The starting design is an antibody Fv modelled against a lytic transglycosylase domain-containing protein from Acidithiobacillaceae. Its third VH loop reaches into a polar, partly acidic region, while VL aromatics lie along a largely hydrophobic helical surface. Every structure and effect described here is computed, and none comes from a binding measurement.

Target: MIPLPVCETAAAIYYHEPVIILRAIAKVEGGWRGARVQDANGTADHGLMQINSVWRPVLHREGWRMHSVQWHDCASTFVGAWILRQELNQAHNFWLGVAWYQSRNPVYGVPFAHKVYRAAQEITDGSKR

Starting design: VH: EVQLVESGGGLVQPGRSLKLSCLASGSTISGYFMKWIRQAPGKGLEWVASISGNGGSTYYADTVKGRFTISRDNARNTLYLQMTSLRSEDTALYYCAADDSRRSRFFKEFWGPGTVVTVSS VL: EIVLTQSPTTMAASPGEKVTLNCLASSSVFYITWYQQKSGASPKLWIYGASTLASGVPNRFSGSGSGTSYSLAISSMEAEDVATYYCLHYSYKGYWTFGAGTKLELK

Here is the predicted structure of the unmutated complex.
């Protein structure tokens, strides 16, 4: 079993993302191992990184199973990082890409990006103490 | 697909009240972020008010704060705008709009055709 | 709060002409959303995330910009593009801000 911080660092390196942003996303999403949280539109969010079921067909083509994402923190972390990379590439703006991790709808994505920014600052400030 | 139809507009005197409704069909609006946007004759778009999917958060433009109240009844699939202390500058076409749900890979937005409010002596 | 200044106020273009509409924000923003409104119709979401076309928008449209300066471009004007175009900013505090609009007419 690979420790979560090792998975986070590996995913950050592999996808060229700041590890502190992946940690901040996980904190703001508030997911946990085995989580399945229903959304109003009939979809559900899975696991540590709260991976939504709308990604299921794409993840299956990429060799990921939603069960692994739900129940294994390392799989959830790698898939979350992969999703962030897809959104960063399409957004052409880092913080817009972070917003799109949660939603392309600005009423959800914009506050999410703000919360991630603050969470990342808190983690960074705590490290300086 | 969501279809939105506004109603309740009309001609009213300044200082009076009016309640607008926006009925949704084709899908439940539970969980959709909803808003009212107005457009005075020959003018641009102006945001009026917004409400979260469960109704727990409401937001108002400064020009209407304290006079207008946005609300929703998810069981009836309906959005409301209660307008009080109406002024001539509130004269506009009032649109209802719904934003797609939280976890969407695409941003989609649905608009009604609007209902006309005329505030005149 | 953010003020969006659209220019020009009115513009006319011949069929096939390149069109560029501008939106200037009073301070740096994440991105700008664009709406198209034809006469007598409701606004339509047109471009979001500064540069991503909404569903059904023809590829002749593009959006660009960052920071304070954003634009909507049409590579080759068509008659169906006659409309008023609004830029929009959504703040994390829940406020929606529209520009005053640019009216695009056929020359």
């Amino acid at each position: 079993m690979i420790p979560l911080p090792v998975c986070e660092t590996a995913a950050a390196i592999y996808y060229h993302e700041p590890v502190i942003i992946l940690r901040a996303i996980a904190k703001v999403e508030g997911g946990w191992r085995g989580a399945r949280v229903q959304d109003a539109n009939g979809t559900a969010d899975h696991g540590l990184m709260q991976i939504n079921s709308v990604w299921r067909p794409v993840l299956h083509r990429e060799g990921w199973r939603m069960h692994s994402v739900q129940w294994h923190d390392c799989a959830s972390t790698f898939v979350g990082a992969w999703i962030l990379r897809q959104e960063l590439n399409q957004a052409h703006n880092f913080w817009l890409g972070v917003a799109w991790y949660q939603s392309r709808n600005p009423v959800y994505g914009v506050p999410f990006a703000h919360k991630v920014y603050r969470a990342a600052q808190e983690i960074t400030d705590g490290s300086k103490r | 697909e969501v279809q939105l139809v506004e109603s309740g507009g009309g001609l009213v005197q300044p200082g009076r009240s009016l309640k607008l409704s926006c009925l949704a069909s084709g899908s439940t609006i539970s969980g959709y972020f909803m808003k009212w946007i107005r457009q005075a004759p020959g003018k641009g778009l102006e945001w009026v008010a917004s409400i979260s999917g469960n109704g727990g958060s409401t937001y108002y433009a400064d020009t209407v704060k304290g006079r207008f109240t946005i609300s929703r009844d998810n069981a009836r699939n309906t959005l409301y705008l209660q307008m009080t202390s109406l002024r001539s500058e509130d004269t506009a076409l009032y649109y209802c709009a719904a934003d797609d749900s939280r976890r969407s890979r695409f941003f989609k937005e649905f608009w009604g055709p609007g209902t006309v409010v005329t505030v005149s002596s | 709060e953010i003020v969006l200044t659209q220019s020009p106020t009115t513009m006319a273009a011949s069929p096939g002409e390149k069109v560029t509409l501008n939106c200037l924000a009073s301070s740096s923003v994440f991105y700008i959303t664009w709406y198209q409104q034809k006469s007598g119709a409701s606004p339509k979401l047109w471009i979001y995330g500064a540069s991503t076309l909404a569903s059904g928008v023809p590829n002749r449209f593009s959006g660009s910009g960052s920071g304070t300066s954003y634009s909507l471009a049409i590579s080759s004007m068509e008659a169906e593009d006659v409309a008023t175009y609004y830029c929009l900013h959504y703040s994390y505090k829940g406020y929606w801000t529209f520009g005053a609009g640019t009216k695009l007419e056929l020359k």

Numbering is sequential along each chain. Binder residues carry VH or VL, and unlabelled residues are the target's. VH R102 forms salt bridges with D39 and D45, and VH R103 with E29 and D45. VH R105 rests on V54 and W55, and VL F30, Y31, Y48 and Y90 cover much of the surface from W95 to V110. Each trial modifies the reference, the best design so far, and is judged against it.

When introduced into this binder, VL F30->M/G49->V is predicted to impair binding severely. The methionine keeps W95 but trades V110 for L96. The valine presses against L96 and W100, which glycine only grazed, and VH backbone hydrogen bonds to N105 and Y108 disappear. Added bulk may shift the binder, though the two swaps cannot be separated here.

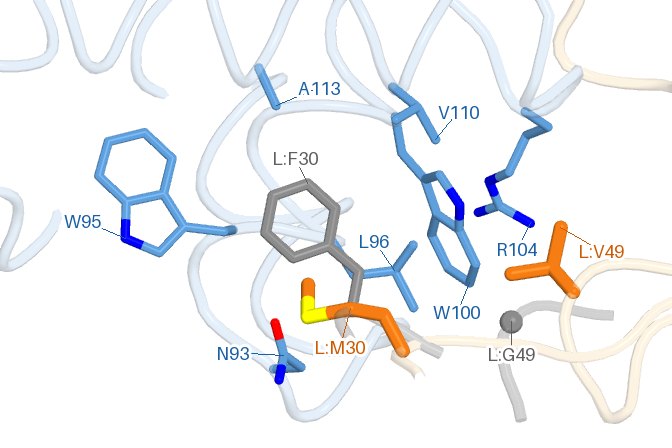
VL F30->M/G49->V near W95, L96, W100 and V110, with old side chains gray, new ones orange and target residues blue. Only one of the repeated predictions is pictured each time, with dashes for its possible hydrogen bonds; the text goes by what most predictions agree on, which may be fewer bonds.

The computed effect of VL Y92->E on binding is neutral. Glutamate lies against H114 as tyrosine did, suggesting that this contact does not require an aromatic ring.

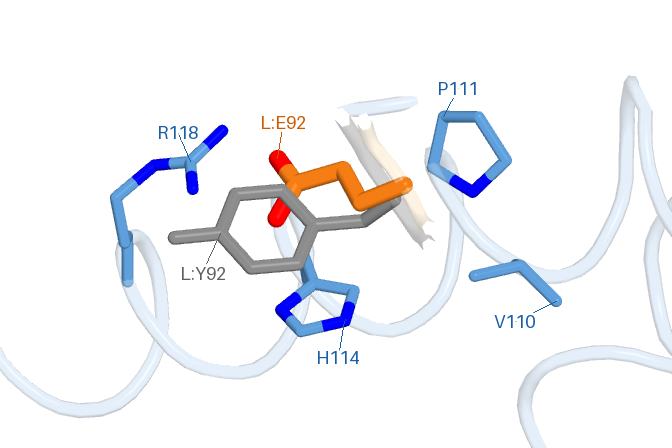
VL Y92->E with V110, P111, H114 and R118.

After VH F33->L, the binder is expected to bind as before. Leucine preserves the hydrophobic contact with V107, and its backbone hydrogen-bonds to Y108. VL Y31 also reaches V110 and VL Y90 reaches P111, without evident benefit.

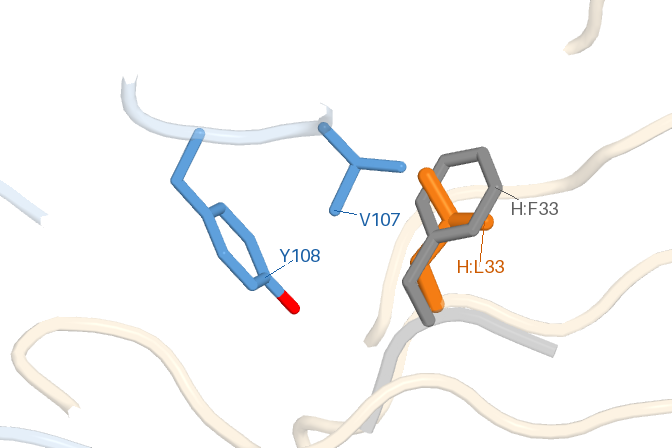
VH F33->L beside V107 and Y108.

Introducing VH F106->V improves predicted binding. Either side chain only brushes R104, and VH D99 gains contact with V107. The smaller residue may let the loop settle differently, but its own contacts do not explain the gain. This design becomes the reference.

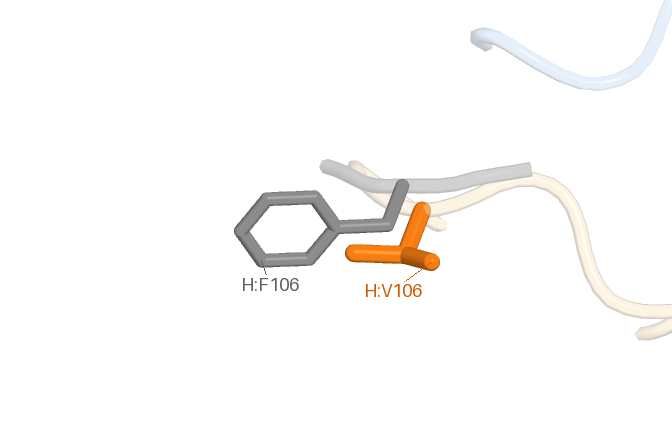
VH F106->V, with no target residue near enough to be drawn.

The modelled effect of VL Y31->V/Y48->W is neutral. Valine retains L96 but gives up P106 and the tyrosine's hydrogen bond to the R104 backbone. Tryptophan keeps the framework position's contacts with W100 and R104, and VL Y92 picks up V110. Gains and losses may offset each other.

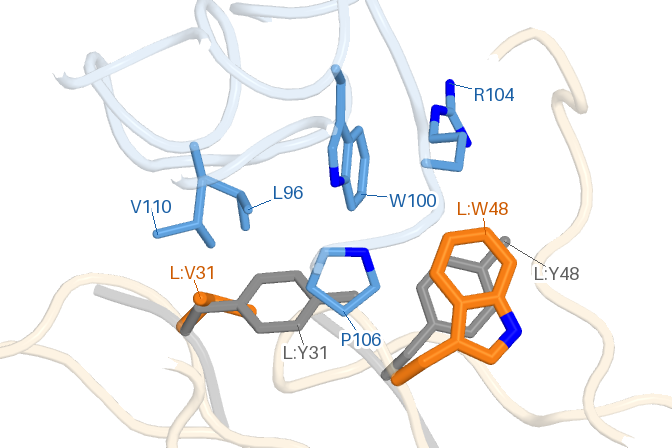
VL Y31->V/Y48->W with L96, W100, R104 and P106.

After VH R102->K/VL V29->I, the binder is predicted to bind more tightly. Lysine stays against Q102 and Y108 and makes a backbone hydrogen bond to S103, but loses the salt bridges that arginine makes in the reference with E29, D39 and D45. VL position 29 has no stable target contact before or after, although VL Y92 gains V110. The contacts do not clearly account for the improvement, and both swaps pass into the reference.

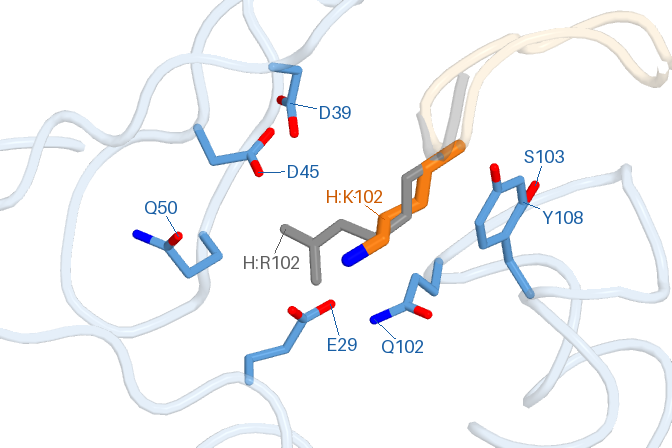
VH R102->K among E29, D39, D45, Q102, S103 and Y108.

Adding VH F33->Y/VL A50->T improves modelled binding. Tyrosine keeps V107 and gains a backbone hydrogen bond to Y108, but leucine made that bond too, without benefit. VL position 50 stays out of regular contact, while the VL F30 backbone finds a hydrogen bond to N93. Neither swap can take sole credit, and both join the reference.

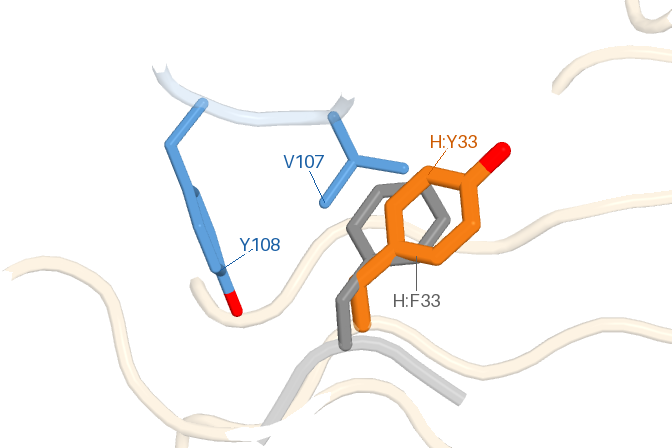
VH F33->Y beside V107 and Y108.

The predicted effect of VL F30->Y is neutral. The ring still lies against W95 and L96, while the V110 contact and the bond to N93 lapse, so these appear dispensable here.

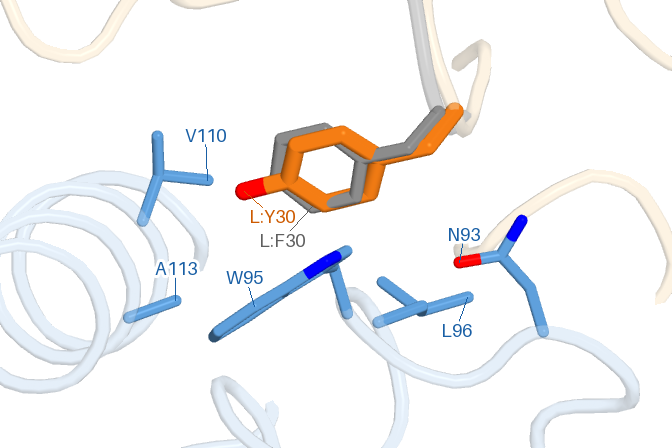
VL F30->Y with N93, W95, L96 and V110.

After VH S104->G/VL G49->L, the binder is expected to bind far more loosely. The new glycine forms a backbone-to-backbone hydrogen bond with R104, which serine only skimmed. Leucine sits against W100 and R104, where there was little contact before. Contacts rearrange widely: VH D99 gains hydrogen bonds, but VH R105 loses V54, VH F107 loses P106 and VL F30 loses N93. This suggests a displaced binder.

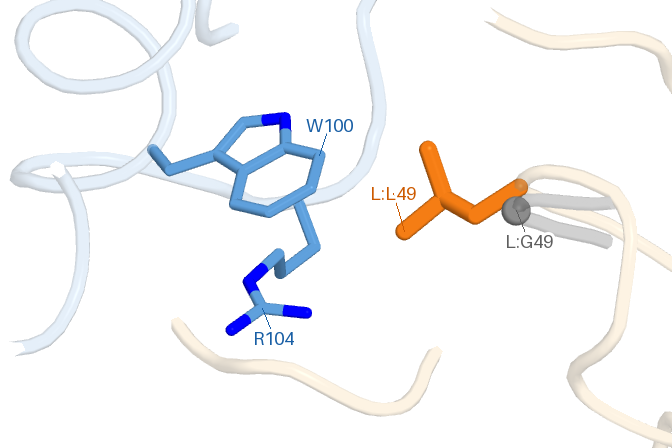
VL G49->L near W100 and R104, with the old binder laid onto the new pose.

Introducing VH S104->D has no appreciable effect on predicted binding. Aspartate hydrogen-bonds to N41, where serine had only faint contacts with S103 and R104, and VH R105 bonds to the W100 backbone. Such polar bonds may merely replace bonds to water.

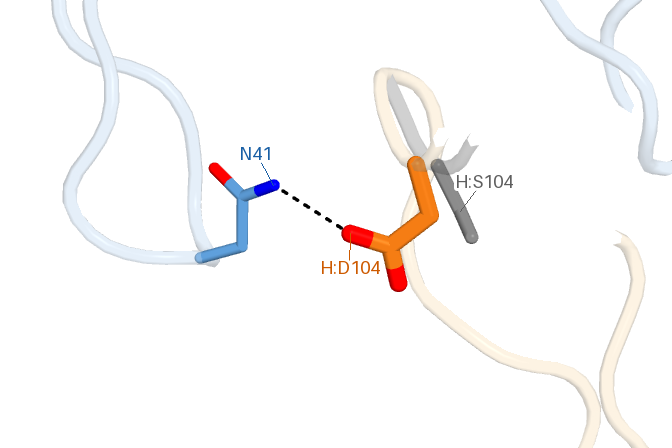
VH S104->D beside N41.

The computed effect of VH R105->G/VL Y31->M is a reduction in binding. Glycine abandons V54 and W55, which arginine covered. Methionine keeps L96 and P106 but loses V110, and VH Y33 loses its bond to Y108. Since VL position 31 accepted valine in another pairing, removing the arginine is the likelier cause, though this remains an inference.

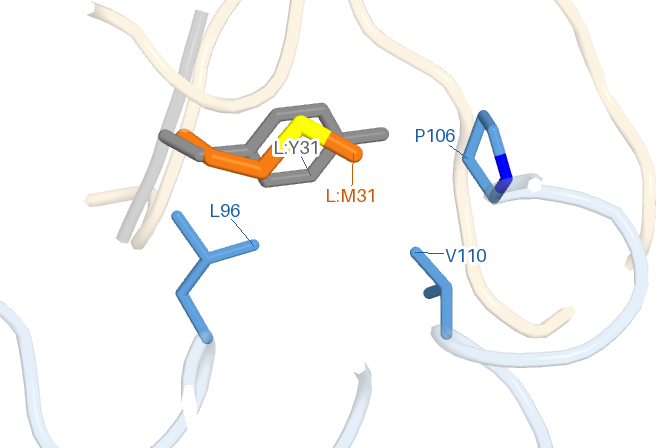
VL Y31->M with L96, P106 and V110.

After VL Y90->T/Y92->F, the binder is predicted to bind more loosely. VL Y90 spans P106, V107, V110 and P111, whereas the short threonine hardly reaches P106 and V110. Phenylalanine preserves the contacts with V110 and H114, and its position tolerated even glutamate. The loss therefore probably comes from uncovering the hydrophobic patch beneath VL Y90.

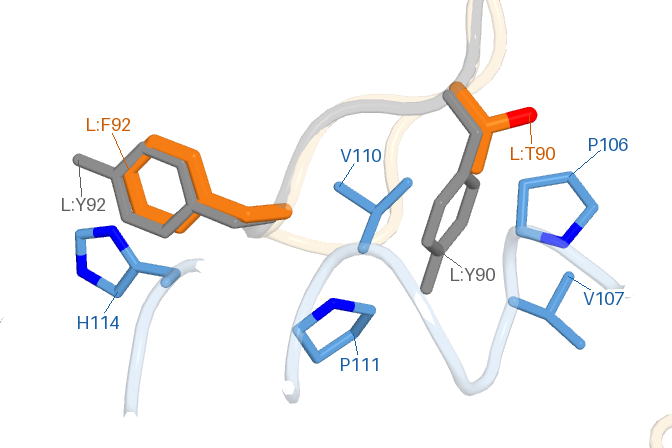
VL Y90->T/Y92->F with P106, V107, V110, P111 and H114.

Introducing VH S101->N/S104->Y leaves modelled binding unchanged. Asparagine exchanges the serine's hydrogen bond to N41 for contact with A40, while tyrosine, larger than the serine it replaces, settles against N41. This polar region seems to accept several arrangements.

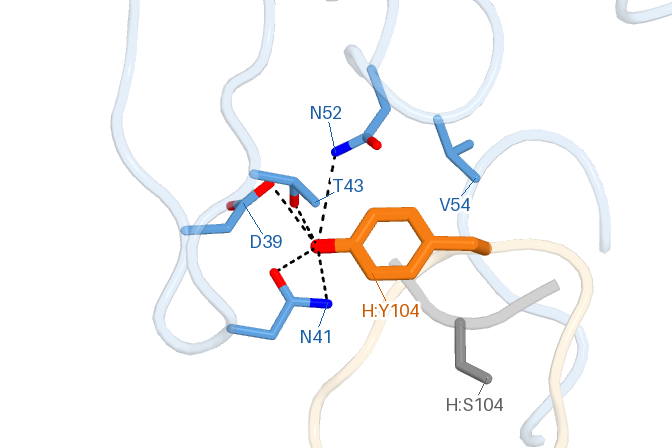
VH S104->Y near D39, N41, T43, N52 and V54.

The predicted effect of VH D100->G is neutral. The backbone hydrogen bond to Y108 survives, and another forms to N105. This position engages the target through its main chain, which may explain why the side chain can go.

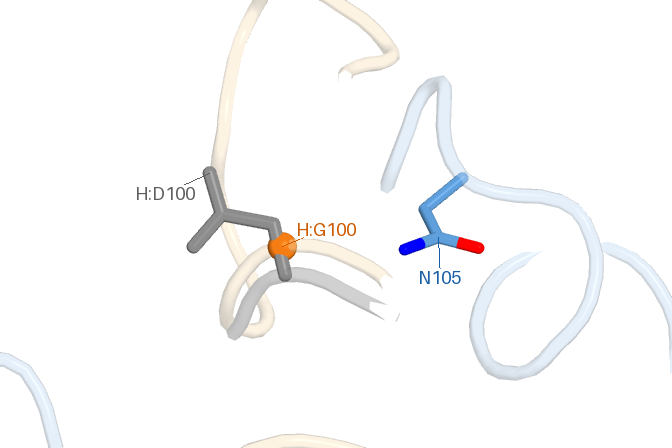
VH D100->G beside N105.

After VL G49->L alone, the binder is expected to bind far more loosely. Leucine again meets W100 and R104 in place of glycine's light contact with A91, L96 and W100. VH R105 loses V54, VH F107 loses R104 and VL F30 loses N93. This swap is thus enough to explain the earlier loss alongside VH S104->G. With the valine result, it suggests that the close approach of VL leaves no room for a bulky side chain.

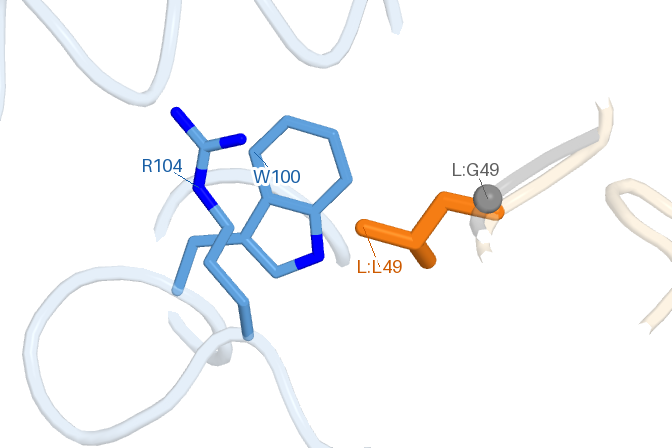
VL G49->L alone near W100 and R104, with the old binder laid onto the new pose.

Reintroducing arginine by VH K102->R has no clear effect on predicted binding. Salt bridges to D39 and D45 return and Y108 stays in contact, while Q102 is released. The cost of stripping water from the charges may cancel their attraction. The tie also hints that VL V29->I contributed to the earlier gain, although it is never tested alone.

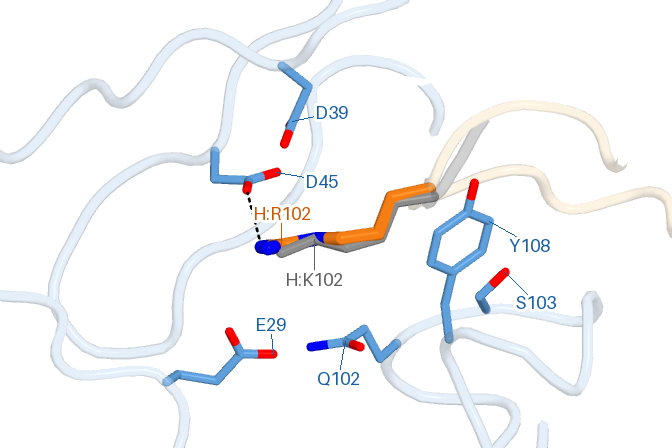
VH K102->R among E29, D39, D45, Q102 and Y108.

The computed effect of VL Y31->F/Y48->R is a large reduction in binding. Phenylalanine keeps L96, P106 and V110. Arginine forfeits the tyrosine's packing against W100 and R104 and puts a positive charge near R104, while VH F107 loses R104 and VL F30 loses L96 and V110. Repulsion and lost aromatic packing are the probable causes, though the swaps are not separated.

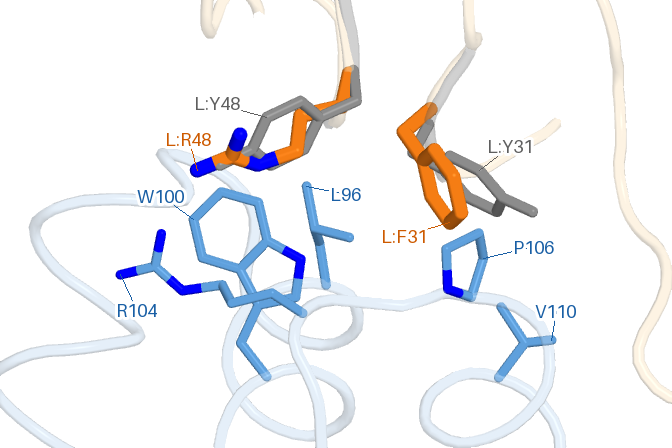
VL Y31->F/Y48->R with L96, W100, R104, P106 and V110.

The best design overall carries VH F33->Y/R102->K/F106->V and VL V29->I/A50->T. Its interface is modelled with confidence, and its predicted binding is far better than that of the starting design.

Final design: VH: EVQLVESGGGLVQPGRSLKLSCLASGSTISGYYMKWIRQAPGKGLEWVASISGNGGSTYYADTVKGRFTISRDNARNTLYLQMTSLRSEDTALYYCAADDSKRSRVFKEFWGPGTVVTVSS VL: EIVLTQSPTTMAASPGEKVTLNCLASSSIFYITWYQQKSGASPKLWIYGTSTLASGVPNRFSGSGSGTSYSLAISSMEAEDVATYYCLHYSYKGYWTFGAGTKLELK

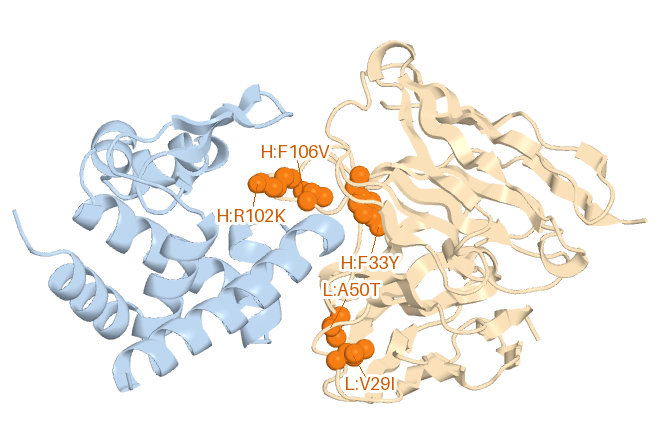
The final complex, with the target pale blue, the binder pale orange and side chains that differ from the start as orange spheres.

Against this target, the predictions favor broad hydrophobic cover of the helical surface. That means a large ring at VL 90 over P106, V107, V110 and P111, an aromatic at VL 48 against W100 and R104, and hydrophobic side chains at VL 30, VL 31 and VH 33. They also appear to favor keeping the long VH R105 over V54 and W55. VH R103 pairs with E29 and D45, while VH F107 and VL W96 complete the packing around R104 to V107, although none of these three is varied.

Lysine and arginine serve equally at VH 102, and VH 100, 101 and 104 and VL 92 tolerate change. Valine is favored over phenylalanine at VH 106, so positions with little direct contact deserve attention, whereas extra hydrogen bonds or salt bridges do not reliably help. Above all, the predictions favor keeping glycine at VL 49, and avoiding both a positive charge at VL 48 and a short side chain at VL 90.